User: How does an antibody grip a loop of exposed hydrophobic side chains and backbone polar groups, next to a helix bearing acidic residues? That is the problem at this site on the small subunit of ribulose bisphosphate carboxylase from Cyanidioschyzon merolae.

Target: MRVTQGTFCYLPDLTDEQIRKQIQYAINQGWAVSVEYTDDPHPRNSYWEMWGLPLFDVKDPATIMFEVQECRKQFPNHYIKVLAFNSTKGIESTALSFIVNRPANEPGFVLRRIESNDRVQRYQIHSYATEKPEGSRY

Starting Fv: VH: QVQLVQSGAEVKKPGASVKVSCKAFGYTFTDYTIHWVRQAPGQGLEWVGWIYPKDDKTRYAQKFQGRVTMTRDTSISTAYMELSRLRSDDTAVYYCARNLGRSSSNAIAYWGQGTMVTVSS VL: DIQMTQSPSSVSASVGDRVTIACQASQSIYIYLNWYQQRPGKAPQLLIYKISTLQSGVPSRFSGSGSGTDFTLTINSLQPEDFATYYCQQGSPTTSTFGGGTKLEIK

In silico complex, binder last:
């Protein structure tokens, strides 16, 4: 069962058991798996940092879970995602992507300041889509 | 047959930079990580970093962060390592080397012949 | 960075002996432990990866074991070509670290 989750999804975060099931699904498809992190959760941010090399030909979800746990230890205040992609010739688009870590004080909603002539600062919550189409960077 | 051929020996003065090349043969260059590993005379192996040629991503050992830059030119299947602000203790043989496979471990199976870099005043 | 500590730093042994080399990581490194052989004047050669899997062409007298932080390379019935320096390496997808090396010398 495929789950795709944006940075600011308002649903409860996946448990590690649920994360493992998603990873198992990706492994069963033969997809490569990558762990990425950022402190900029904006949906237009296509420049997430790689935690490490993409993991090809993984047979055991424990391999991915180990990397997730190590990334969480290093970057506890970052958004961390797992993404999987079909590494077959000519196809390198993201097949699934989901969040495995959110900061405790989540800066993921954006407060937009609205200035007015009365000098009152107002804030909007900038909500994020749970999915973003791939392909465009600029 | 996988083969990595490195550029020739270099002699540099302290404060200079060096750029070592590593040309790859016998495999799809973009599919495999290239590591750089150095060995000072009489000393052990020291990992400098890796580059993933497909997307130009790199990772450096903390000791070299800020002084090393790894790049590649996929049109000629060549990786590069540039080390700046050289010191006498940077004198070493510098190896480029490729991962065994595309798997989740960085076992380093195929090694270049090494490039001696000597830093002396 | 993860520290890798090898022991002993050198070993003297005779042809036919059994030799054991230890490697300890400063934290758990999962299955990412590899072993290398380096003969004088040559580049290192991969012997064992993922703790215990022999690289193609490596004789069965070599074996690796261990888990977590403590790992062992064993050479059964030493041959003349086995006198070299041996390195462990943690080879996670993120970073890598070599041990200090163990020089195996003929007695």
């Amino acid at each position: 069962m495929r789950v795709t989750q944006g940075t600011f999804c308002y649903l409860p975060d996946l448990t590690d058991e649920q994360i493992r099931k998603q990873i198992q699904y990706a492994i069963n498809q033969g997809w490569a798996v990558s762990v990425e992190y950022t402190d900029d959760p904006h949906p237009r941010n296509s420049y997430w940092e790689m935690w490490g090399l993409p993991l090809f030909d993984v047979k055991d979800p424990a391999t991915i879970m180990f990397e997730v746990q190590e990334c969480r230890k290093q970057f506890p205040n970052h958004y961390i995602k797992v993404l999987a992609f079909n590494s077959t010739k000519g196809i390198e688009s993201t097949a699934l992507s989901f969040i495995v870590n959110r900061p405790a004080n989540e800066p993921g909603f954006v407060l937009r300041r609205i200035e007015s002539n009365d000098r009152v600062q107002r804030y909007q919550i900038h909500s994020y889509a749970t999915e973003k189409p791939e392909g465009s960077r600029y | 047959q996988v083969q990595l051929v490195q550029s020739g020996a270099e002699v540099k003065k302290p404060g200079a930079s060096v750029k070592v090349s590593c040309k790859a043969f016998g495999y799809t260059f973009t599919d495999y990580t290239i590591h750089w590993v150095r060995q000072a005379p009489g000393q052990g192996l020291e990992w400098v970093g890796w580059i993933y040629p497909k997307d130009d991503k790199t990772r450096y050992a903390q000791k070299f962060q800020g002084r090393v830059t790894m790049t590649r030119d996929t049109s000629i299947s060549t990786a590069y390592m540039e080390l700046s602000r050289l010191r006498s203790d940077d004198t070493a043989v510098y190896y480029c080397a490729r991962n065994l496979g595309r798997s989740s471990s960085n076992a380093i199976a195929y090694w270049g012949q090494g490039t001696m870099v000597t830093v002396s005043s | 960075d993860i520290q890798m500590t090898q022991s002993p730093s050198s070993v003297s042994a005779s042809v036919g002996d059994r030799v054991t080399i230890a490697c300890q990581a400063s934290q758990s490194i999962y299955i990412y432990l590899n072993w290398y052989q380096q003969r004088p004047g040559k580049a290192p050669q991969l012997l064992i990866y993922k703790i215990s899997t022999l690289q193609s062409g490596v004789p069965s007298r070599f074996s690796g074991s261990g888990s977590g932080t403590d790992f062992t390379l064993t050479i059964n019935s030493l041959q003349p070509e086995d006198f070299a320096t041996y390195y462990c390496q943690q080879g996670s997808p993120t970073t890598s670290t070599f041990g200090g090396g163990t020089k195996l010398e003929i007695k």

Model: It has to cover the greasy surface while giving buried polar groups new partners. Every structure and effect here is computed, and none rests on a binding measurement. HC and LC denote the antibody's heavy and light chains, each numbered sequentially.

User: What does HC S103E+S104P do in CDR-H3?

Model: Computed binding goes up, and this candidate becomes the incumbent. HC Pro104 keeps serine's contact with target Leu55 and adds Thr63, while HC Glu103 only grazes target Phe56 and Asp57. Proline may add nonpolar surface and stiffen the loop, but neither substitution is tested alone.

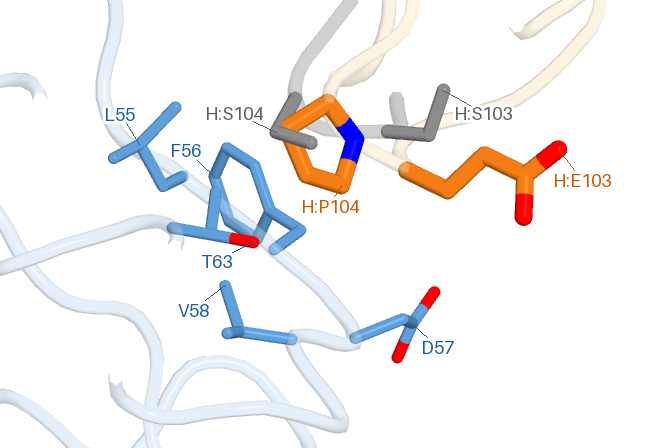
HC S103E+S104P near target Leu55, Phe56 and Thr63, with old side chains gray, new ones orange and target residues blue. Throughout, dashed lines are the polar contacts of just the one model drawn; the text goes by what most predictions agree on, which may be fewer bonds.

User: And HC P104N+N106Y?

Model: It comes out behind in the prediction. HC Tyr106 reaches target Leu55, whereas asparagine only brushed Leu53, but HC Asn104 loses proline's contacts. HC Arg59 also loses its hydrogen bonds to the backbone of target Met50 and Trp51, so the losses seem to outweigh the gains.

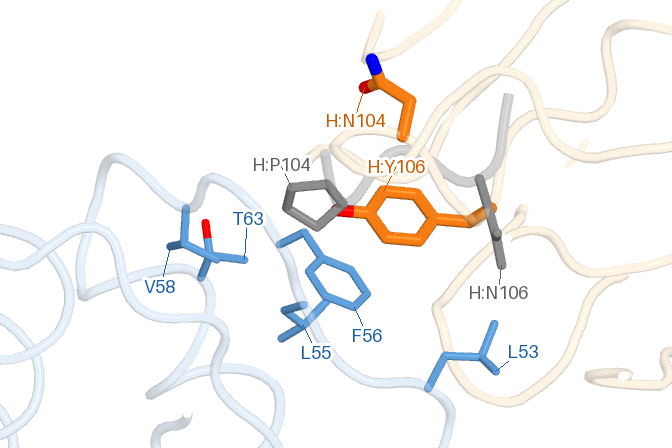
HC P104N+N106Y near target Leu53, Leu55 and Thr63.

User: What about HC K57R in CDR-H2?

Model: It is predicted to be beneficial and is carried forward. Like lysine, arginine lies against target Met50, but it also reaches Pro54 and hydrogen-bonds to the Gly52 backbone. Its flat guanidinium probably suits this mixture of nonpolar and polar surface.

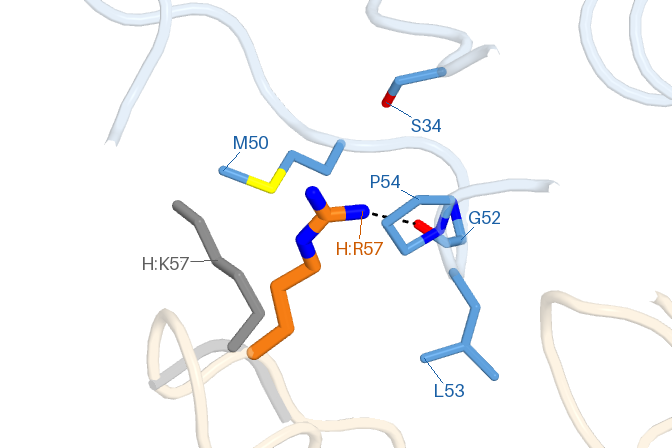
HC K57R beside target Met50, Gly52 and Pro54.

User: How does LC P93M fare in CDR-L3?

Model: This candidate is expected to be a much weaker binder. Methionine keeps proline's backbone hydrogen bond to target Leu53 and its contacts with Leu55 and Glu67, even adding Trp51 and Gly52. The contacts don't explain the drop; a long side chain may strain the loop.

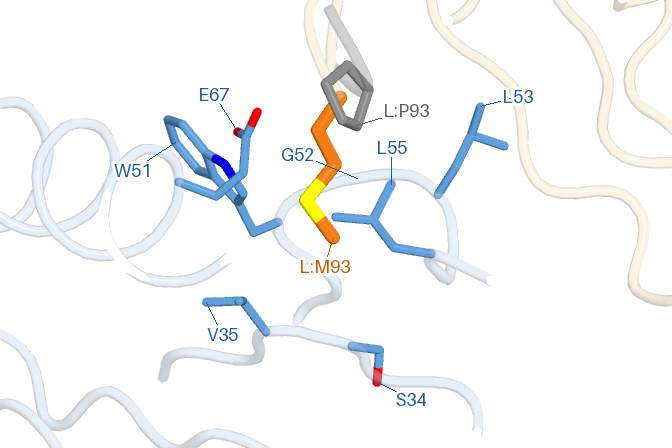
LC P93M among target Trp51, Leu53, Leu55 and Glu67.

User: And HC R102M in CDR-H3?

Model: Computed binding goes down. Arginine rests against target Phe56, while methionine only skims it and Asp57. A flat cation may suit that aromatic ring better than a flexible thioether.

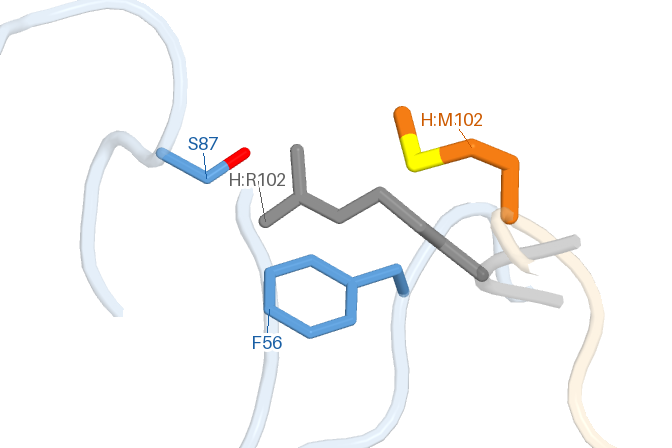
HC R102M near target Phe56 and Ser87.

User: What about HC R102W?

Model: It is predicted to be neutral, so arginine stays. Tryptophan keeps the contact with target Phe56 and adds Leu53 and Pro54. Contacts lost elsewhere, at target Ala62 and Thr63, may offset that gain.

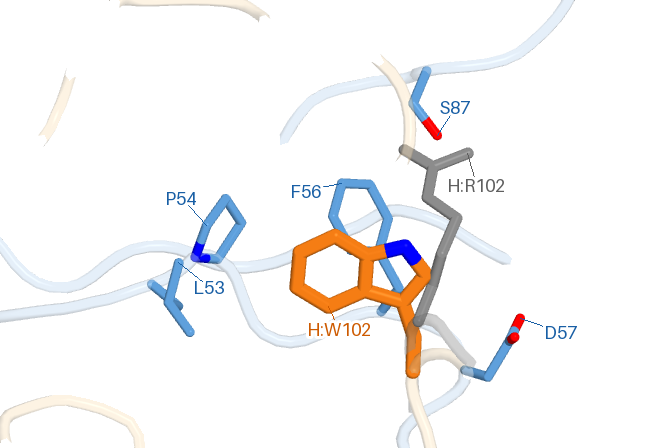
HC R102W beside target Leu53, Pro54 and Phe56.

User: What does LC P93T do?

Model: Computed binding is about unchanged, and proline stays. Threonine preserves the backbone bond to target Leu53 and the contacts with Leu55 and Glu67. It adds a hydrogen bond to Glu67, which may only repay the cost of shedding water.

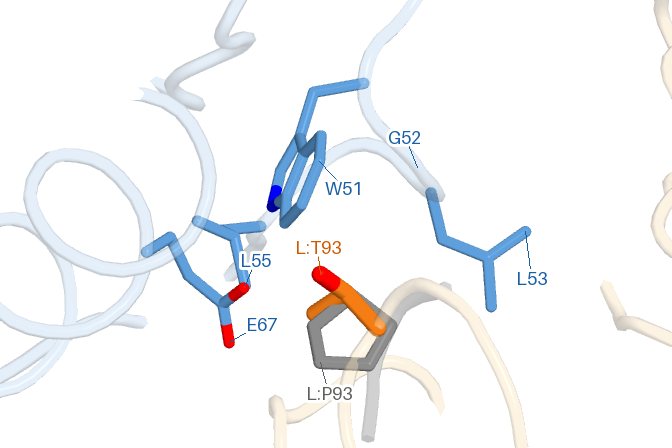
LC P93T near target Leu53, Leu55 and Glu67.

User: And next door, LC T94P?

Model: It is predicted to be strongly deleterious. Threonine sits against target Trp51, but with proline the complex cannot be modelled reliably. Proline removes a backbone NH and restricts torsion, which might distort CDR-L3.

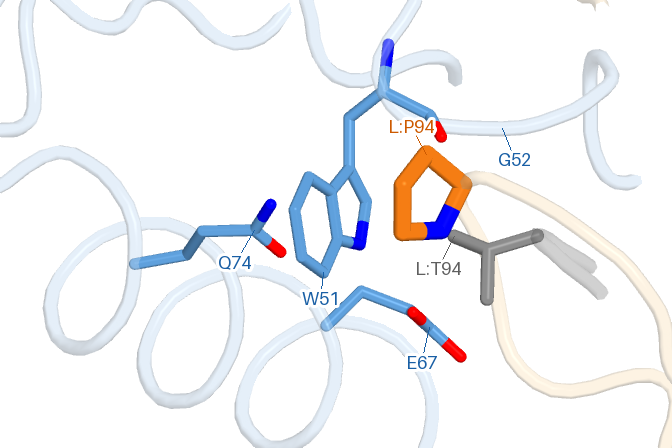
LC T94P with target Trp51, Gly52 and Glu67.

User: How about LC P93Y?

Model: It comes out far behind in the prediction, with no dependable binding geometry to compare with proline's. Since methionine also fares badly and threonine is tolerated, this position beside target Leu53 and Leu55 seems to need a compact residue.

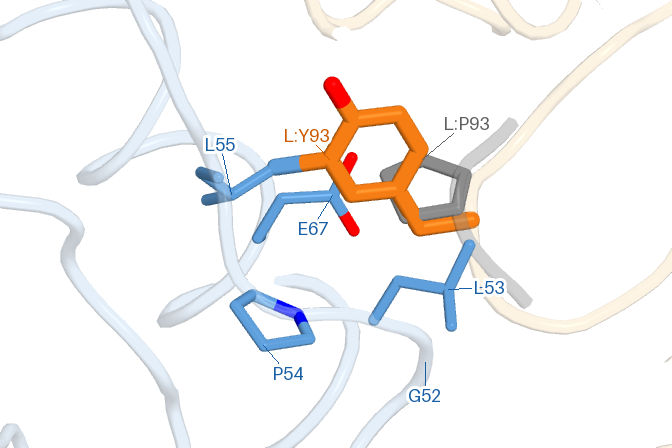
LC P93Y with target Leu53, Leu55 and Glu67.

User: What does HC Y52W do in CDR-H2?

Model: It comes out level in the prediction and is not kept. Tryptophan covers target Leu53 and Pro54, as tyrosine does, and extends onto Phe56, while LC Tyr30 loses target Ala62. Either aromatic ring appears sufficient.

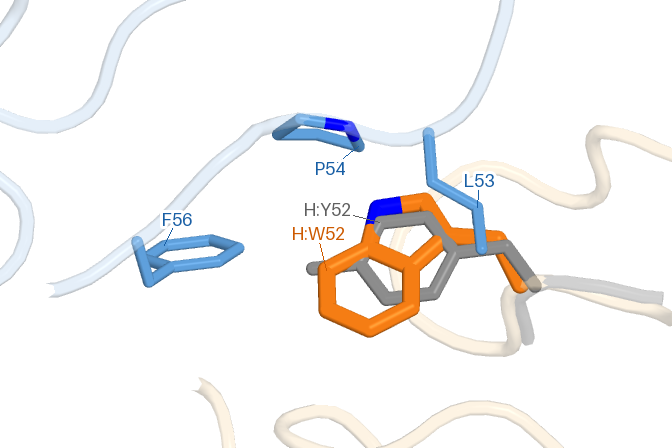
HC Y52W beside target Leu53, Pro54 and Phe56.

User: And HC R102L?

Model: It is computed to be unfavorable. Leucine gives up target Phe56 and merely brushes Asp57. Arginine and tryptophan both offer Phe56 a flat face, which methionine and leucine lack, so shape may matter more than charge.

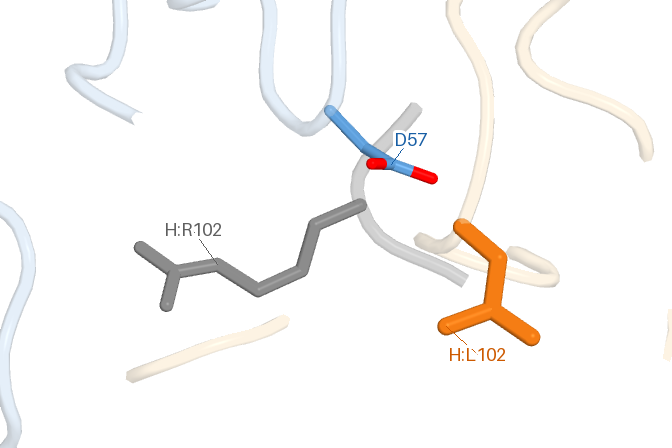
HC R102L near target Asp57, with the old binder overlaid on the new pose.

User: What about HC D55I + LC T94V?

Model: The pair is predicted to be neutral, so the incumbent stands. HC Ile55 settles against target Met50, which aspartate hardly reached, and LC Val94 touches target Gly52 as well as Trp51. However, HC Arg59 loses its bonds to the target backbone and HC Tyr52 loses target Pro54, perhaps cancelling the gains.

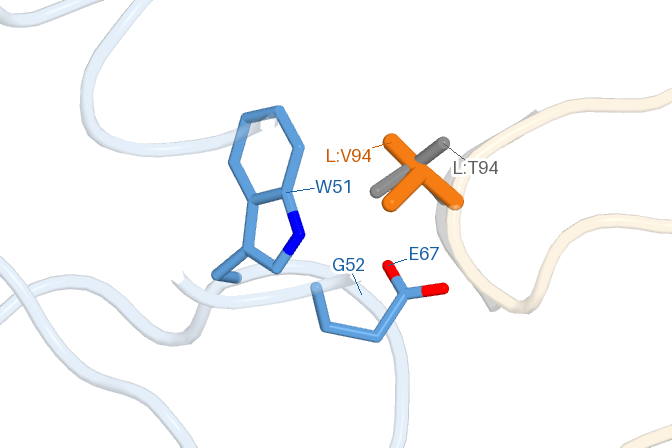
LC T94V, from the paired substitution, near target Trp51, Gly52 and Glu67.

User: And LC T94V alone?

Model: This candidate is expected to be a stronger binder and becomes the incumbent. Valine meets target Trp51 as threonine does, and HC Pro104 gains target Val58. Replacing a hydroxyl with a methyl plausibly suits the indole ring. The comparison suggests that HC D55I masks this benefit in the pair.

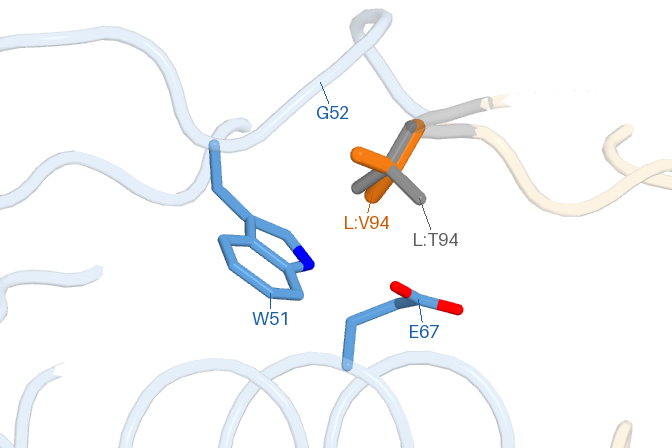
LC T94V near target Trp51, Gly52 and Glu67.

User: What happens with HC R57K + LC P93T?

Model: Computed binding goes down sharply. HC Lys57 gains a salt bridge to target Glu49 but loses Pro54 and the Gly52 backbone bond. LC Thr93 hydrogen-bonds to target Glu67 but no longer to the Leu53 backbone. Threonine's earlier tolerance may therefore depend on the surrounding residues, though the blame cannot be divided here.

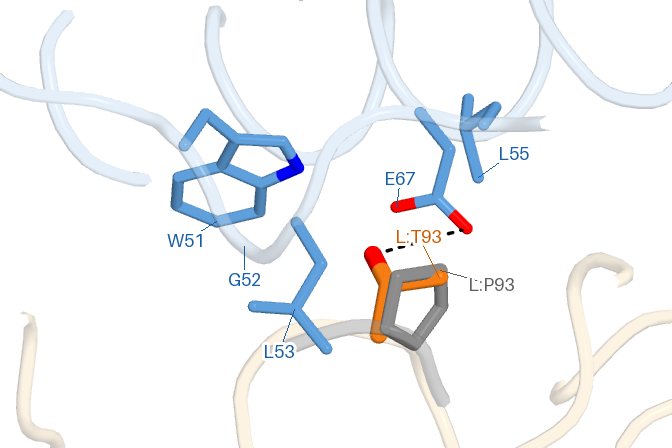
LC P93T, from the paired substitution, near target Gly52, Leu53 and Glu67.

User: How about LC Y30A in CDR-L1?

Model: It is predicted to be neutral, and tyrosine stays. Alanine gives up target Ala62, Thr63 and Phe66, including hydrogen bonds to Thr63, and touches Glu70 instead. The antibody shifts, bringing HC Trp50 and Tyr52 onto target Met50. That rearrangement may compensate, so the tyrosine is not necessarily idle.

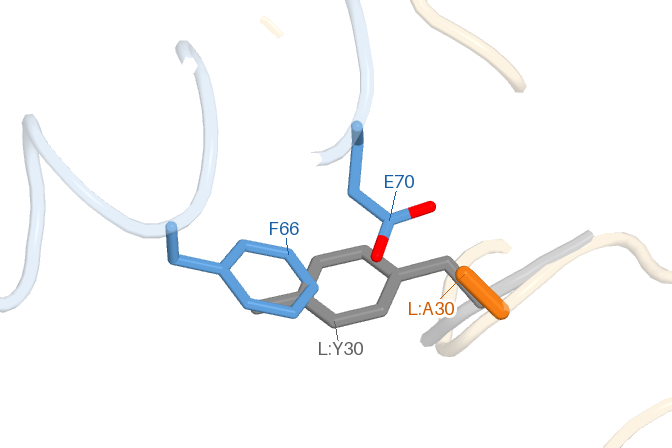
LC Y30A near target Phe66 and Glu70, with the old binder overlaid on the new pose.

User: And HC R59T+P104W?

Model: The pair is computed to be unfavorable. HC Trp104 keeps target Val58 and Thr63 and adds Leu55, but HC Thr59 loses arginine's bonds to the backbone of target Met50 and Trp51. Threonine is probably too short to reach, although neither substitution is isolated.

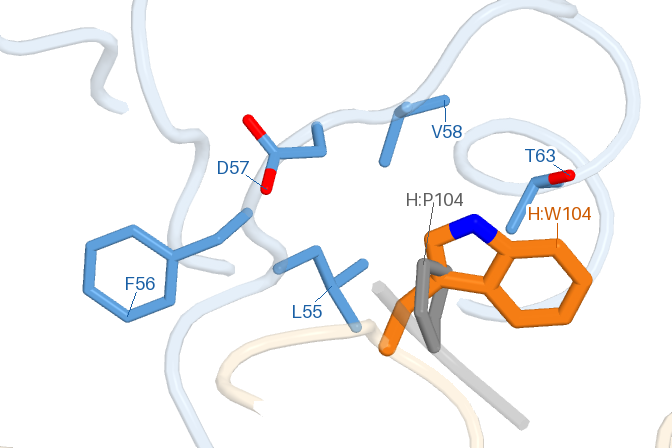
HC P104W near target Leu55, Val58 and Thr63.

User: Which design is best overall?

Model: The incumbent, carrying HC K57R+S103E+S104P and LC T94V, is expected to be a much stronger binder than the starting Fv. Confidence in its modelled interface is moderate.

Final Fv: VH: QVQLVQSGAEVKKPGASVKVSCKAFGYTFTDYTIHWVRQAPGQGLEWVGWIYPKDDRTRYAQKFQGRVTMTRDTSISTAYMELSRLRSDDTAVYYCARNLGREPSNAIAYWGQGTMVTVSS VL: DIQMTQSPSSVSASVGDRVTIACQASQSIYIYLNWYQQRPGKAPQLLIYKISTLQSGVPSRFSGSGSGTDFTLTINSLQPEDFATYYCQQGSPVTSTFGGGTKLEIK

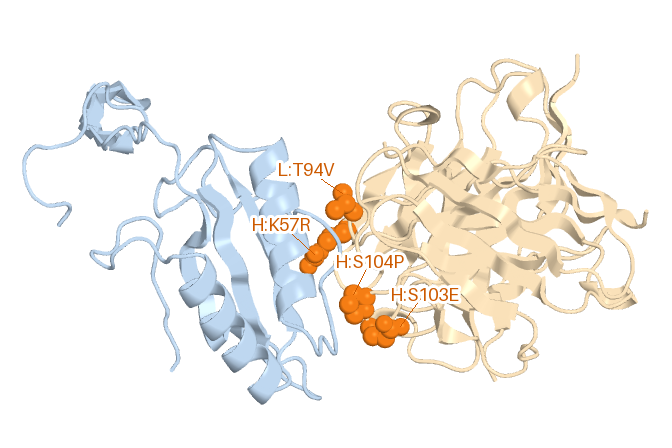
The final complex, with the target pale blue, the antibody pale orange and the substituted side chains as orange spheres.

User: What does this target want from a binder?

Model: The predictions favor nonpolar cover for the target loop from Met50 to Phe56, together with hydrogen bonds to its backbone. Aromatic HC Trp50 and Tyr52 cover target Leu53, while HC Arg57 and Arg59 supply long-reaching donors. They also favor a flat side chain at HC 102, a compact residue such as proline at LC 93, valine at LC 94, and HC Glu103 with Pro104 as a pair. LC Tyr30 and Tyr32 meet the target helix, though the former can be replaced.

They disfavor bulk at LC 93, proline at LC 94, and methionine or leucine at HC 102. Candidates that gain contacts while losing hydrogen bonds to the target loop's backbone come out level at best in the prediction.